# Antibody substitutions against a tetratricopeptide repeat protein

The target, a tetratricopeptide repeat protein from Gammaproteobacteria: MNKPLRQWLLAQASYYMEYLQPRKSIALLEAVKRFEPKNPDVYRMLSYAYLQIDRPEDSIKAADTFLQYAKPGMDTRAIKWIKGRALLKKRKKAAVK

The starting antibody Fv: VH: QVQLVQSGAEVKKPGASVKVSCKASGYDFLDHLIHWVRQAPGQGLEWMGYINPLLNVTNYHQNFKDRVTMTRDTSISTAYMELSRLRSDDTAVYYCARALTPSRSGHAFDPWGQGTTVTVSS VL: DIVMSQSPSSLSASVGDRVTITCKSSQSLVKNENGKKALAWYQQKPGKSPKLLIYWVSNRASGVPDRFSGSGSGTDFTLTISSLQPEDFATYYCQQYGVNVTFGQGTKLEIK

This is the structural model for those sequences.
């Protein structure tokens, strides 16, 4: 996938999340993932999108995949923030059961 | 207290670039969008775009899309706006502003930075 | 872009007056989960950054006096100051934040 097309698709996925359409964002990101299965940016966005639709287990899985593909020295503050929020939400859901 | 503190005033020549910083404190920097808005002397407010500091994704107004770059440094909770190929009509006060509520785009802004005056003159 | 049209452009009023500023959107604004439209009001005093007054049409921001209220129906939105105070001299802006962001052109309020 060429860089201008990738950048445009990730921007569209972000737009869907930001305008309350996280399920459309997920559908788009899953498509981009098929072409770029090792791109950490895709997994960071998926992790956040799954958190928004109250799927903390899928959010955690995507965050762990980001960390698997992140190079040494890459900034991991954002994905760890997302994962922390997903872990908290998972605990809250377990407590309500 | 929630606060956005911007870099100081700039004087530039036409054709130059300017980079304004916006340091956030008192809240979780990753949890809120940062918007940039400018105001020319005696004029209204003009939205330039935003950055999502969590995802590192930007959305630029079409009037600025080819000249503006918005970035951030999560280690120092700071957002940046760079405007290139400056013209005299880019003379304005440039504000950063925080989206009020997390996880929702198009939110109202609270707080605003104090503003950064950019003067473009030959 | 959604165009936000404010009226009046300026007005003069006395302390104690009830003041109404209107804002009209060029199309229906995006709603939140509670059916509230993405509309805010700001106050800007000379030499200062804008200050949030109202968001989601009618929600007063923290620390904003209760003489400020917002309402709206359809594409028409109103900021009301129930009893004007001397410190309310400012320019007021409406903002839609549902599809990107646009501001109204502003309403300058002068105290007689």
């Amino acid at each position: 996938m060429n860089k201008p097309l990738r950048q445009w698709l990730l921007a569209q996925a972000s737009y869907y999340m930001e305008y309350l359409q996280p399920r459309k964002s997920i559908a788009l990101l899953e498509a981009v993932k098929r072409f770029e299965p090792k791109n950490p940016d895709v997994y960071r966005m998926l992790s956040y999108a799954y958190l928004q639709i109250d799927r903390p287990e899928d959010s955690i899985k995507a965050a762990d995949t980001f960390l698997q593909y992140a190079k040494p020295g890459m900034d991991t503050r954002a994905i760890k923030w997302i994962k922390g929020r997903a872990l908290l939400k998972k605990r809250k859901k377990a407590a309500v059961k | 207290q929630v606060q956005l503190v911007q870099s100081g005033a700039e004087v530039k020549k036409p054709g130059a670039s300017v980079k304004v910083s916006c340091k956030a404190s008192g809240y979780d920097f990753l949890d809120h969008l940062i918007h940039w808005v400018r105001q020319a002397p005696g004029q209204g407010l003009e939205w330039m775009g935003y950055i999502n500091p969590l995802l590192n994704v930007t959305n630029y107004h079409q009037n600025f899309k080819d000249r503006v770059t918005m970035t951030r440094d999560t280690s120092i909770s700071t957002a940046y706006m760079e405007l290139s190929r400056l013209r005299s009509d880019d003379t304005a006060v440039y504000y950063c502003a925080r989206a009020l509520t997390p996880s929702r785009s198009g939110h109202a802004f609270d707080p605003w930075g104090q503003g950064t005056t950019v003067t473009v003159s030959s | 872009d959604i165009v936000m049209s404010q009226s009046p452009s300026s007005l003069s009023a006395s302390v104690g007056d009830r003041v109404t500023i209107t804002c009209k959107s060029s199309q229906s604004l995006v709603k939140n989960e509670n059916g509230k439209k993405a509309l805010a009001w700001y106050q800007q005093k000379p030499g200062k950054s804008p200050k949030l007054l109202i968001y989601w049409v009618s929600n007063r921001a923290s620390g904003v006096p209760d003489r400020f209220s917002g309402s709206g129906s359809g594409t028409d939105f109103t900021l009301t100051i129930s009893s004007l105070q001397p410190e309310d001299f400012a320019t007021y802006y409406c903002q839609q934040y549902g599809v990107n962001v646009t501001f109204g052109q502003g309403t300058k309020l002068e105290i007689k």

The site is mostly helical. In the starting design, heavy-chain CDR-H1 meets target W81 and R85, while CDR-H2 lays nonpolar side chains against target M17, M45, Y48, A78 and I82. CDR-H2 and CDR-H3 both reach target E18, and light-chain CDR-L3 hydrogen-bonds to target Y19.

Numbering runs sequentially along each chain and follows no antibody scheme. All structures and outcomes here are computed, and none has been checked by experiment.

## Design 1: heavy-chain L54→Y and S105→E

Problem: Do heavy-chain L54→Y and S105→E weaken predicted binding?

Solution: Yes, severely. Heavy-chain L54 in CDR-H2 nestles among target Y48, A78, W81 and I82, and heavy-chain S105 in CDR-H3 hydrogen-bonds to the backbone of target E18. The variant cannot be placed reliably on the target. Tyrosine may crowd the leucine's niche, or glutamate may repel E18. The starting design stays.

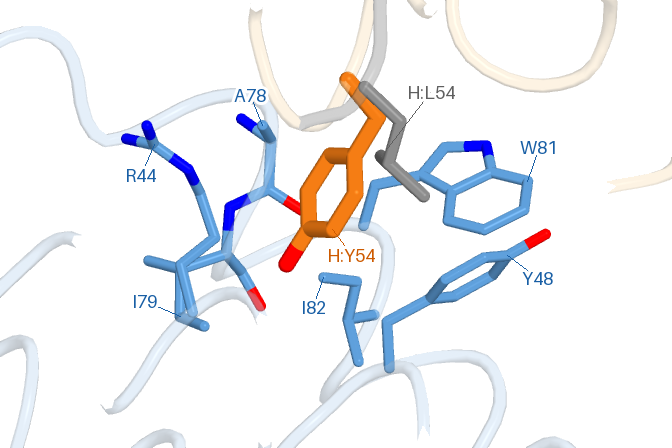
Heavy-chain L54→Y, laid onto the earlier pose near target Y48, A78, W81 and I82, with the old side chain gray, the new one orange and the target's residues blue. The close-ups each come from a single predicted structure, whose polar contacts are dashed; only those that persist from model to model count as bonds in the text.

## Design 2: light-chain V99→G and N100→H

Problem: With light-chain V99→G and N100→H, is predicted binding better, worse or the same?

Solution: Better. In CDR-L3, V99 only grazes target Y15 and Y19, while N100 makes a backbone hydrogen bond to Y19. Afterward G99 makes that bond, and H100 has no lasting contact. Heavy-chain H107 now packs against and hydrogen-bonds to target Y19, and heavy-chain R104 reaches target L20. The loops may settle closer, though neither substitution is tested alone. Both carry forward.

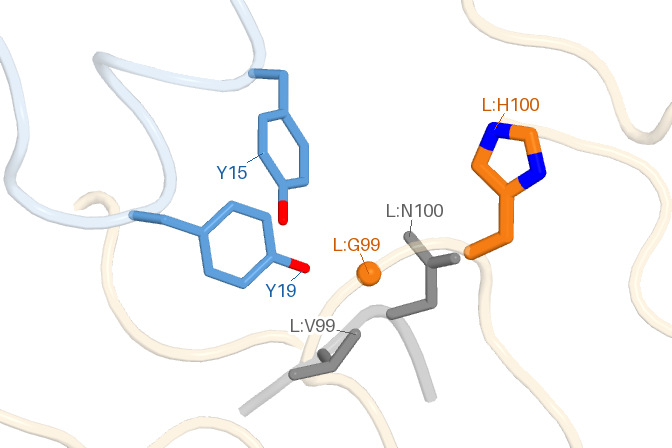
Light-chain V99→G and N100→H beside target Y15 and Y19.

## Design 3: heavy-chain N52→L

Problem: Is heavy-chain N52→L tolerated without loss of predicted affinity?

Solution: No, predicted affinity falls sharply. This CDR-H2 asparagine hydrogen-bonds to target E18, and with leucine no dependable complex emerges. Leucine is similar in size, but its side chain cannot donate a hydrogen bond, so it probably leaves the carboxylate against a greasy surface. The asparagine stays.

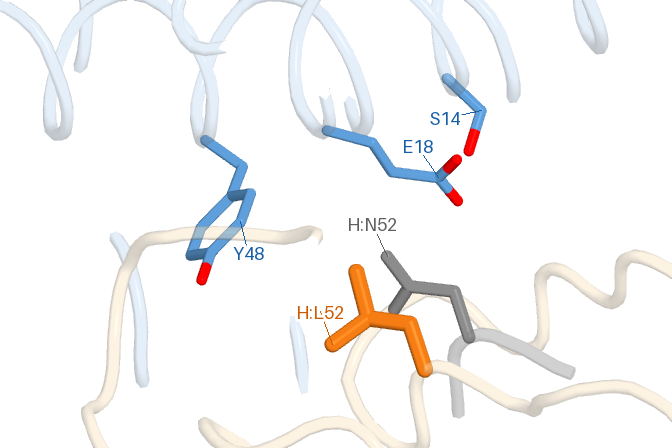
Heavy-chain N52→L near target S14, E18 and Y48.

## Design 4: heavy-chain D28→S and L54→F

Problem: Do heavy-chain D28→S and L54→F improve predicted binding?

Solution: No, it is far worse. Heavy-chain D28 in CDR-H1 forms a salt bridge with target R85 and both touches and hydrogen-bonds to target W81, which heavy-chain L54 also contacts. The variant's position is uncertain, but serine gives up the charge and phenylalanine may fit poorly where leucine sits. Neither is kept.

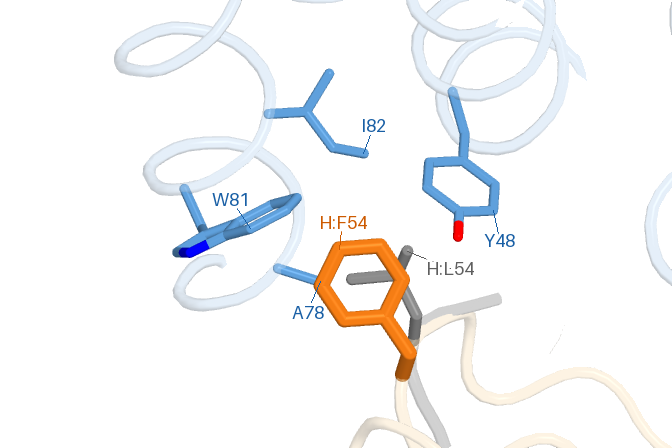
Heavy-chain L54→F among target Y48, A78, W81 and I82.

## Design 5: heavy-chain D31→E and L33→N

Problem: True or false: compared with the best design so far, heavy-chain D31→E and L33→N change predicted binding very little.

Solution: True. In CDR-H1, the longer E31 still rests on target W81 and adds a salt bridge to target R85, while heavy-chain N33 replaces packing against target E18 with a hydrogen bond. However, heavy-chain D28 loses its own bridge to R85, and heavy-chain H107 lets go of target Y19. Gains and losses seem to cancel, and the pair is left behind.

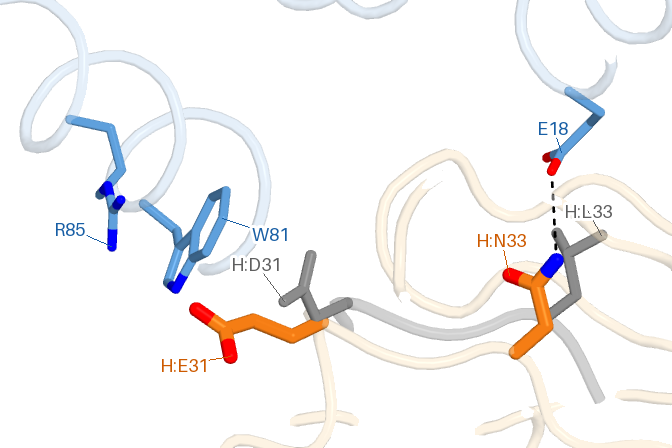
Heavy-chain D31→E and L33→N with target E18, W81 and R85.

## Design 6: heavy-chain V57→N and light-chain V30→W

Problem: Label heavy-chain V57→N with light-chain V30→W as gain, loss or neutral for predicted binding.

Solution: Loss, and a large one. Heavy-chain V57 in CDR-H2 sits against target A11, S14 and M45, whereas light-chain V30 in CDR-L1 has no regular partner. No trustworthy pose results. Polar asparagine may suit that largely nonpolar patch badly, or the bulky tryptophan may get in the way. Both valines stay.

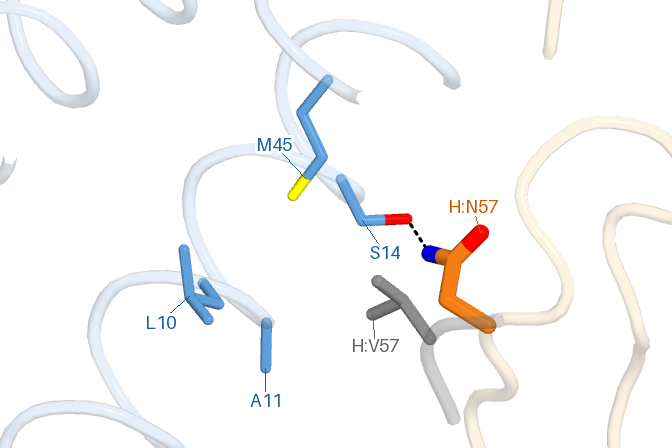
Heavy-chain V57→N near target L10, A11, S14 and M45.

## Design 7: heavy-chain L30→I, Y50→E and V57→I

Problem: Are heavy-chain L30→I, Y50→E and V57→I expected to weaken binding?

Solution: Yes, greatly. Beforehand, heavy-chain L30 leans on target W81, heavy-chain Y50 skims target S14, Y15 and E18, and heavy-chain V57 covers target A11, S14 and M45. The new contacts cannot be established. Both isoleucines are conservative changes, so a negative charge near E18 is the likeliest cause, though unproven. All three are dropped.

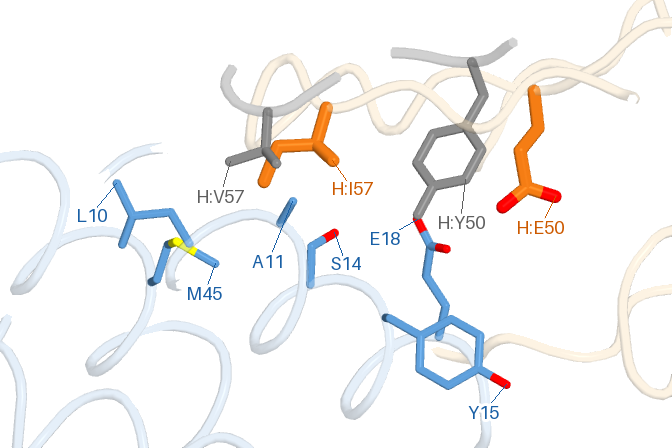
Heavy-chain V57→I and Y50→E near target A11, S14, Y15, E18 and M45.

## Design 8: heavy-chain L54→F and light-chain G99→Y

Problem: Is the design with heavy-chain L54→F and light-chain G99→Y predicted to bind better than, worse than or the same as the best design so far?

Solution: Much worse. The substitutions replace the leucine lodged among target Y48, A78, W81 and I82 and the glycine whose backbone bonds to target Y19. The antibody finds no convincing placement, perhaps because one or both rings lack room. Neither carries forward.

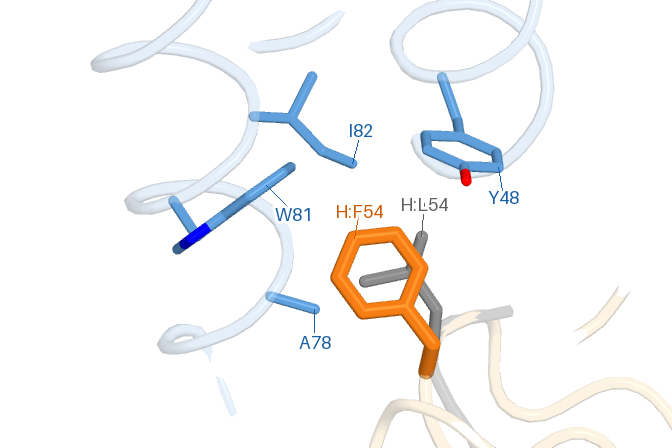
Heavy-chain L54→F beside target Y48, A78, W81 and I82.

## Design 9: heavy-chain L30→F

Problem: Is heavy-chain L30→F tolerated without loss of predicted affinity?

Solution: Yes, and predicted affinity even improves. Leucine at this CDR-H1 position reaches only target W81, while phenylalanine spreads across target R77, A78 and W81. The broad ring probably buries more of the helix surface, enough to outweigh heavy-chain H107 losing its hold on target Y19. This becomes the best design so far.

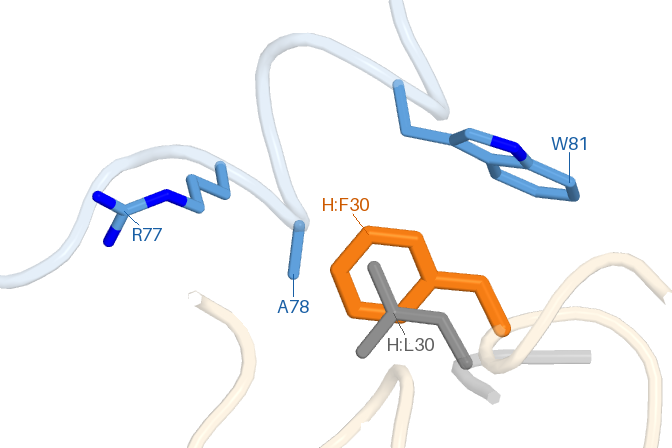
Heavy-chain L30→F with target R77, A78 and W81.

## Design 10: heavy-chain F30→L and L33→Y, light-chain V30→Y

Problem: Do heavy-chain F30→L and L33→Y, with light-chain V30→Y, make modelled binding stronger?

Solution: No, it weakens. Restoring heavy-chain L30 gives up target R77 and A78, which probably explains at least part of the drop. Heavy-chain Y33 only brushes target E18, where leucine packed, and light-chain Y30 stays unengaged. Heavy-chain S105 gains a hydrogen bond to E18, but heavy-chain L55 loses target M17 and light-chain G99 loses its bond to target Y19. None is kept.

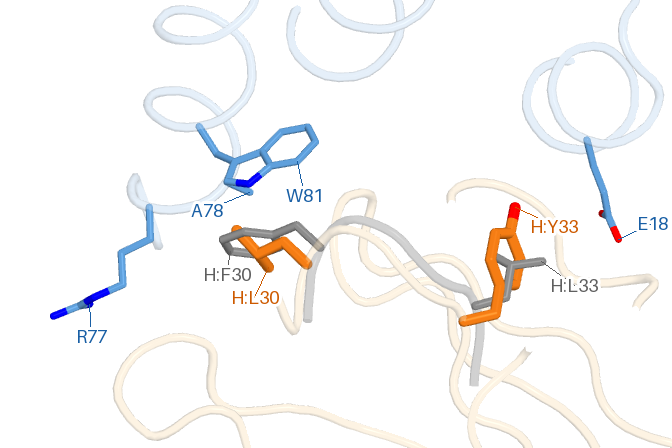
Heavy-chain F30→L and L33→Y with target E18, R77, A78 and W81.

## Design 11: heavy-chain N52→E and S103→G

Problem: True or false: heavy-chain N52→E and S103→G change predicted binding very little.

Solution: False; it deteriorates sharply. In the best design so far, heavy-chain N52 and S103 lightly touch target E18 and Y48, respectively, and neither replacement holds a contact. Heavy-chain R104 also leaves target L20, and light-chain G99 loses its bond to target Y19. Repulsion between the new glutamate and E18 is plausible, and glycine may loosen CDR-H3. Both are discarded.

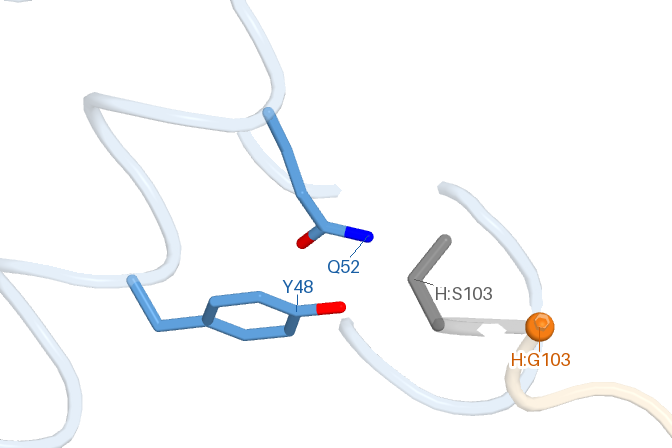
Heavy-chain S103→G near target Y48 and Q52.

## Design 12: heavy-chain L54→S, L55→W and S105→Y

Problem: Label heavy-chain L54→S, L55→W and S105→Y together as a predicted gain, loss or neutral change.

Solution: A large loss. Heavy-chain L55 lies against target M17, R44, M45 and Y48, with a backbone bond to R44, continuing the nonpolar contact of its neighbour L54. Heavy-chain S105 bonds backbone to backbone with target E18. The variant has no reliable pose. Serine may leave a cavity, while either aromatic may crowd the surface. None carries forward.

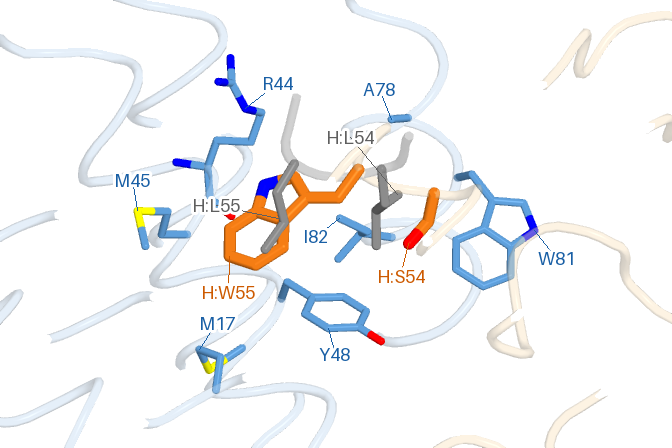
Heavy-chain L55→W and L54→S among target M17, R44, M45, Y48, W81 and I82.

## Design 13: heavy-chain Y50→F and S105→Q, light-chain V30→L

Problem: Do heavy-chain Y50→F and S105→Q, with light-chain V30→L, weaken computed binding?

Solution: Yes, they do. Heavy-chain F50 packs against target E18, which tyrosine only skimmed. Heavy-chain Q105 keeps the backbone bond to E18 and adds contact with target L20, while light-chain L30 remains without a partner. These contacts do not explain the decline. The best design so far stands.

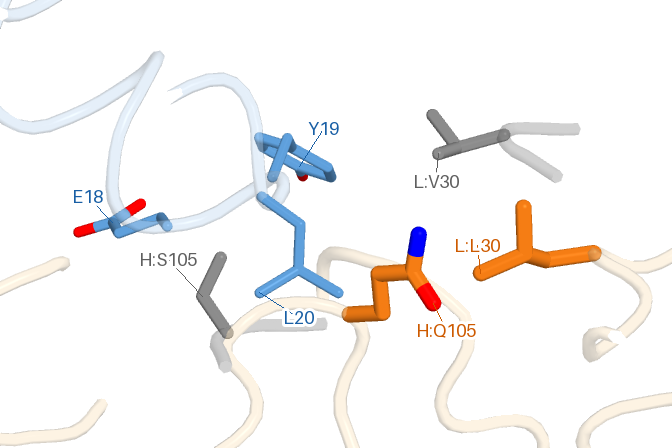
Heavy-chain S105→Q and light-chain V30→L with target E18, Y19 and L20.

## Design 14: heavy-chain L54→D and light-chain V30→L

Problem: With heavy-chain L54→D and light-chain V30→L, is expected binding better, worse or the same?

Solution: Far worse. Light-chain V30 has no stable contact to lose, whereas heavy-chain L54 is surrounded by target Y48, A78, W81 and I82. The variant cannot be positioned with confidence, but burying a charge among such residues is costly, so aspartate is the likelier cause. Neither is retained.

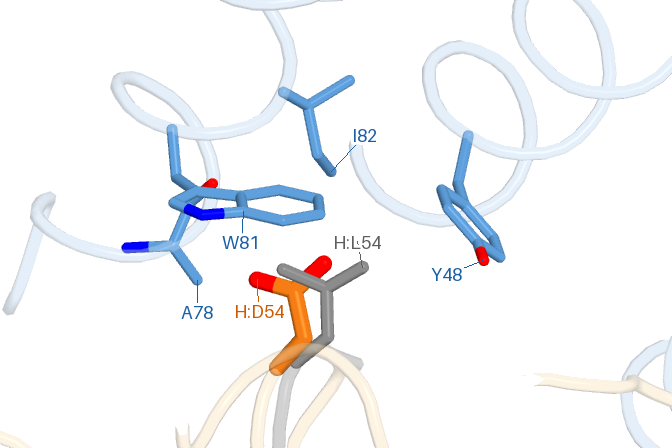
Heavy-chain L54→D, laid onto the earlier pose among target Y48, A78, W81 and I82.

## Design 15: heavy-chain N52→I and light-chain G98→Y

Problem: Are heavy-chain N52→I and light-chain G98→Y tolerated without loss of modelled affinity?

Solution: No, modelled affinity drops. Heavy-chain position 52 trades a faint contact with target E18 for one with target S14. In CDR-L3, position 98 goes from grazing target Y19 to making a backbone hydrogen bond with it. That bond may not make up for removing the amide beside E18, although the two effects are not separated. Both are set aside.

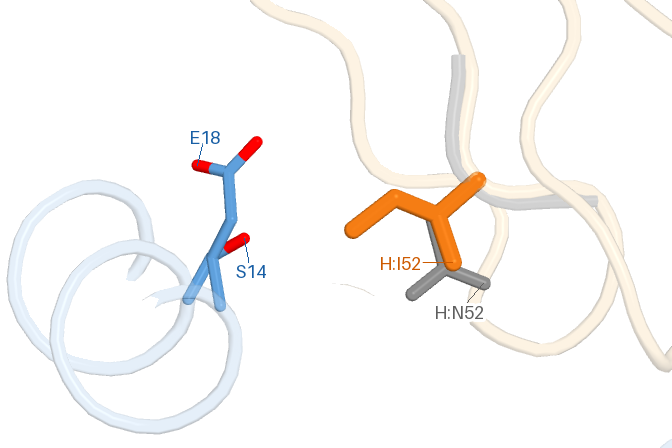
Heavy-chain N52→I near target S14 and E18.

## Design 16: heavy-chain D31→E and S105→G, light-chain E33→P

Problem: Do heavy-chain D31→E and S105→G, with light-chain E33→P, improve predicted binding?

Solution: Yes, it goes up. Heavy-chain position 31 exchanges a salt bridge with target R85 for packing against target W81. Heavy-chain G105 lacks serine's backbone bond to target E18, light-chain P33 loses a slight touch on target L20, and heavy-chain R104 also leaves L20. These changes, mostly losses, do not account for the improvement, though glycine and proline may reshape their loops. All three carry forward.

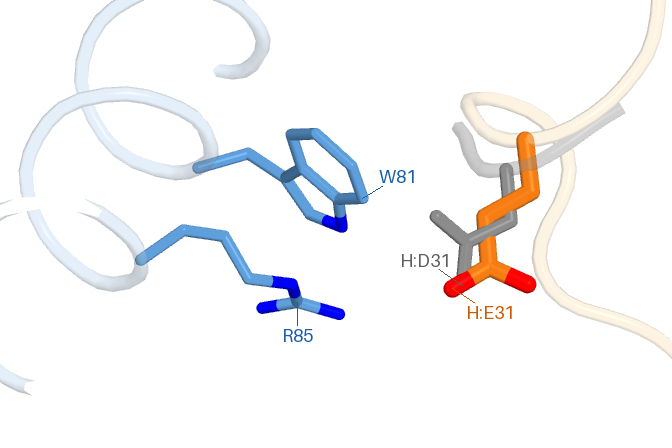
Heavy-chain D31→E beside target W81 and R85.

## Design 17: heavy-chain T58→A and light-chain K31→F

Problem: True or false: compared with the best design so far, heavy-chain T58→A and light-chain K31→F change predicted binding very little.

Solution: False; it improves. Light-chain K31 in CDR-L1 has no lasting contact, but phenylalanine settles against target Y19 and L20, natural partners for a nonpolar ring. Heavy-chain position 58 just brushes target A11 either way. Heavy-chain N52, L55 and N59 gain packing against target E18, S14 and A11, respectively, while L55 stops packing against target R44 and light-chain Y97 loses a backbone bond to Y19. The ring is a plausible contributor but is not tested alone. Both substitutions are kept.

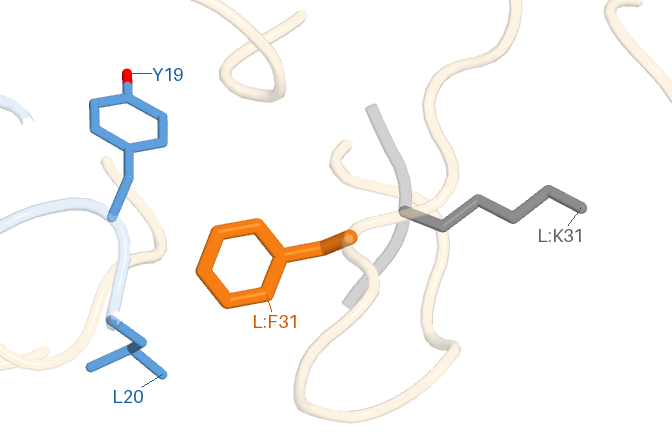
Light-chain K31→F beside target Y19 and L20.

## The resulting design and what the target wants

Design 17 is the best overall: VH: QVQLVQSGAEVKKPGASVKVSCKASGYDFFEHLIHWVRQAPGQGLEWMGYINPLLNVANYHQNFKDRVTMTRDTSISTAYMELSRLRSDDTAVYYCARALTPSRGGHAFDPWGQGTTVTVSS VL: DIVMSQSPSSLSASVGDRVTITCKSSQSLVFNPNGKKALAWYQQKPGKSPKLLIYWVSNRASGVPDRFSGSGSGTDFTLTISSLQPEDFATYYCQQYGGHVTFGQGTKLEIK

It carries heavy-chain L30→F, D31→E, T58→A and S105→G, and light-chain K31→F, E33→P, V99→G and N100→H. It is predicted to bind far better than the start, with a confidently modelled interface.

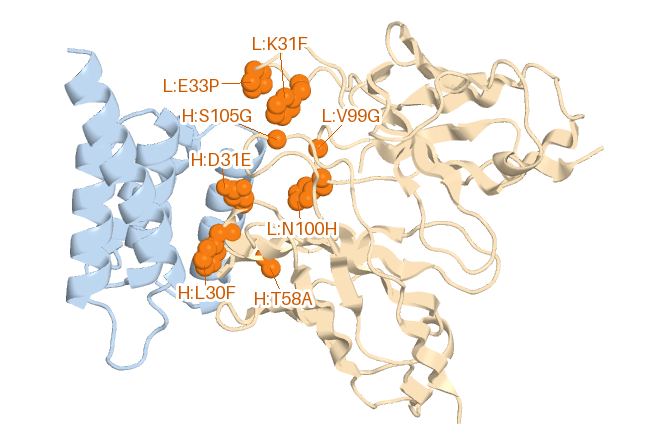
The whole final complex, with the target pale blue, the binder pale orange and side chains that differ from the start as orange spheres.

The predictions favor an aliphatic core in CDR-H2: heavy-chain L54 among target Y48, A78, W81 and I82, with heavy-chain L55 and V57 around target M45. They favor aromatic rings on either side, most clearly heavy-chain F30 against target R77, A78 and W81, and probably light-chain F31 against target Y19 and L20.

Among polar contacts, the favored design keeps heavy-chain N52 and Y50 as hydrogen-bond partners for target E18, heavy-chain D28 opposite target R85, and a CDR-L3 backbone bond to target Y19. Heavy-chain framework residues R72 and T74 engage target D75. Glycines at light-chain 99 and heavy-chain 105 accompany improvements, though neither is isolated.

The predictions argue most directly against leucine at heavy-chain 52. On evidence from combined substitutions, they also discourage isoleucine there, acidic residues at heavy-chain 50, 52 or 105 near target E18, aromatic, small polar or acidic replacements for heavy-chain L54, tryptophan at heavy-chain 55 and asparagine at heavy-chain 57.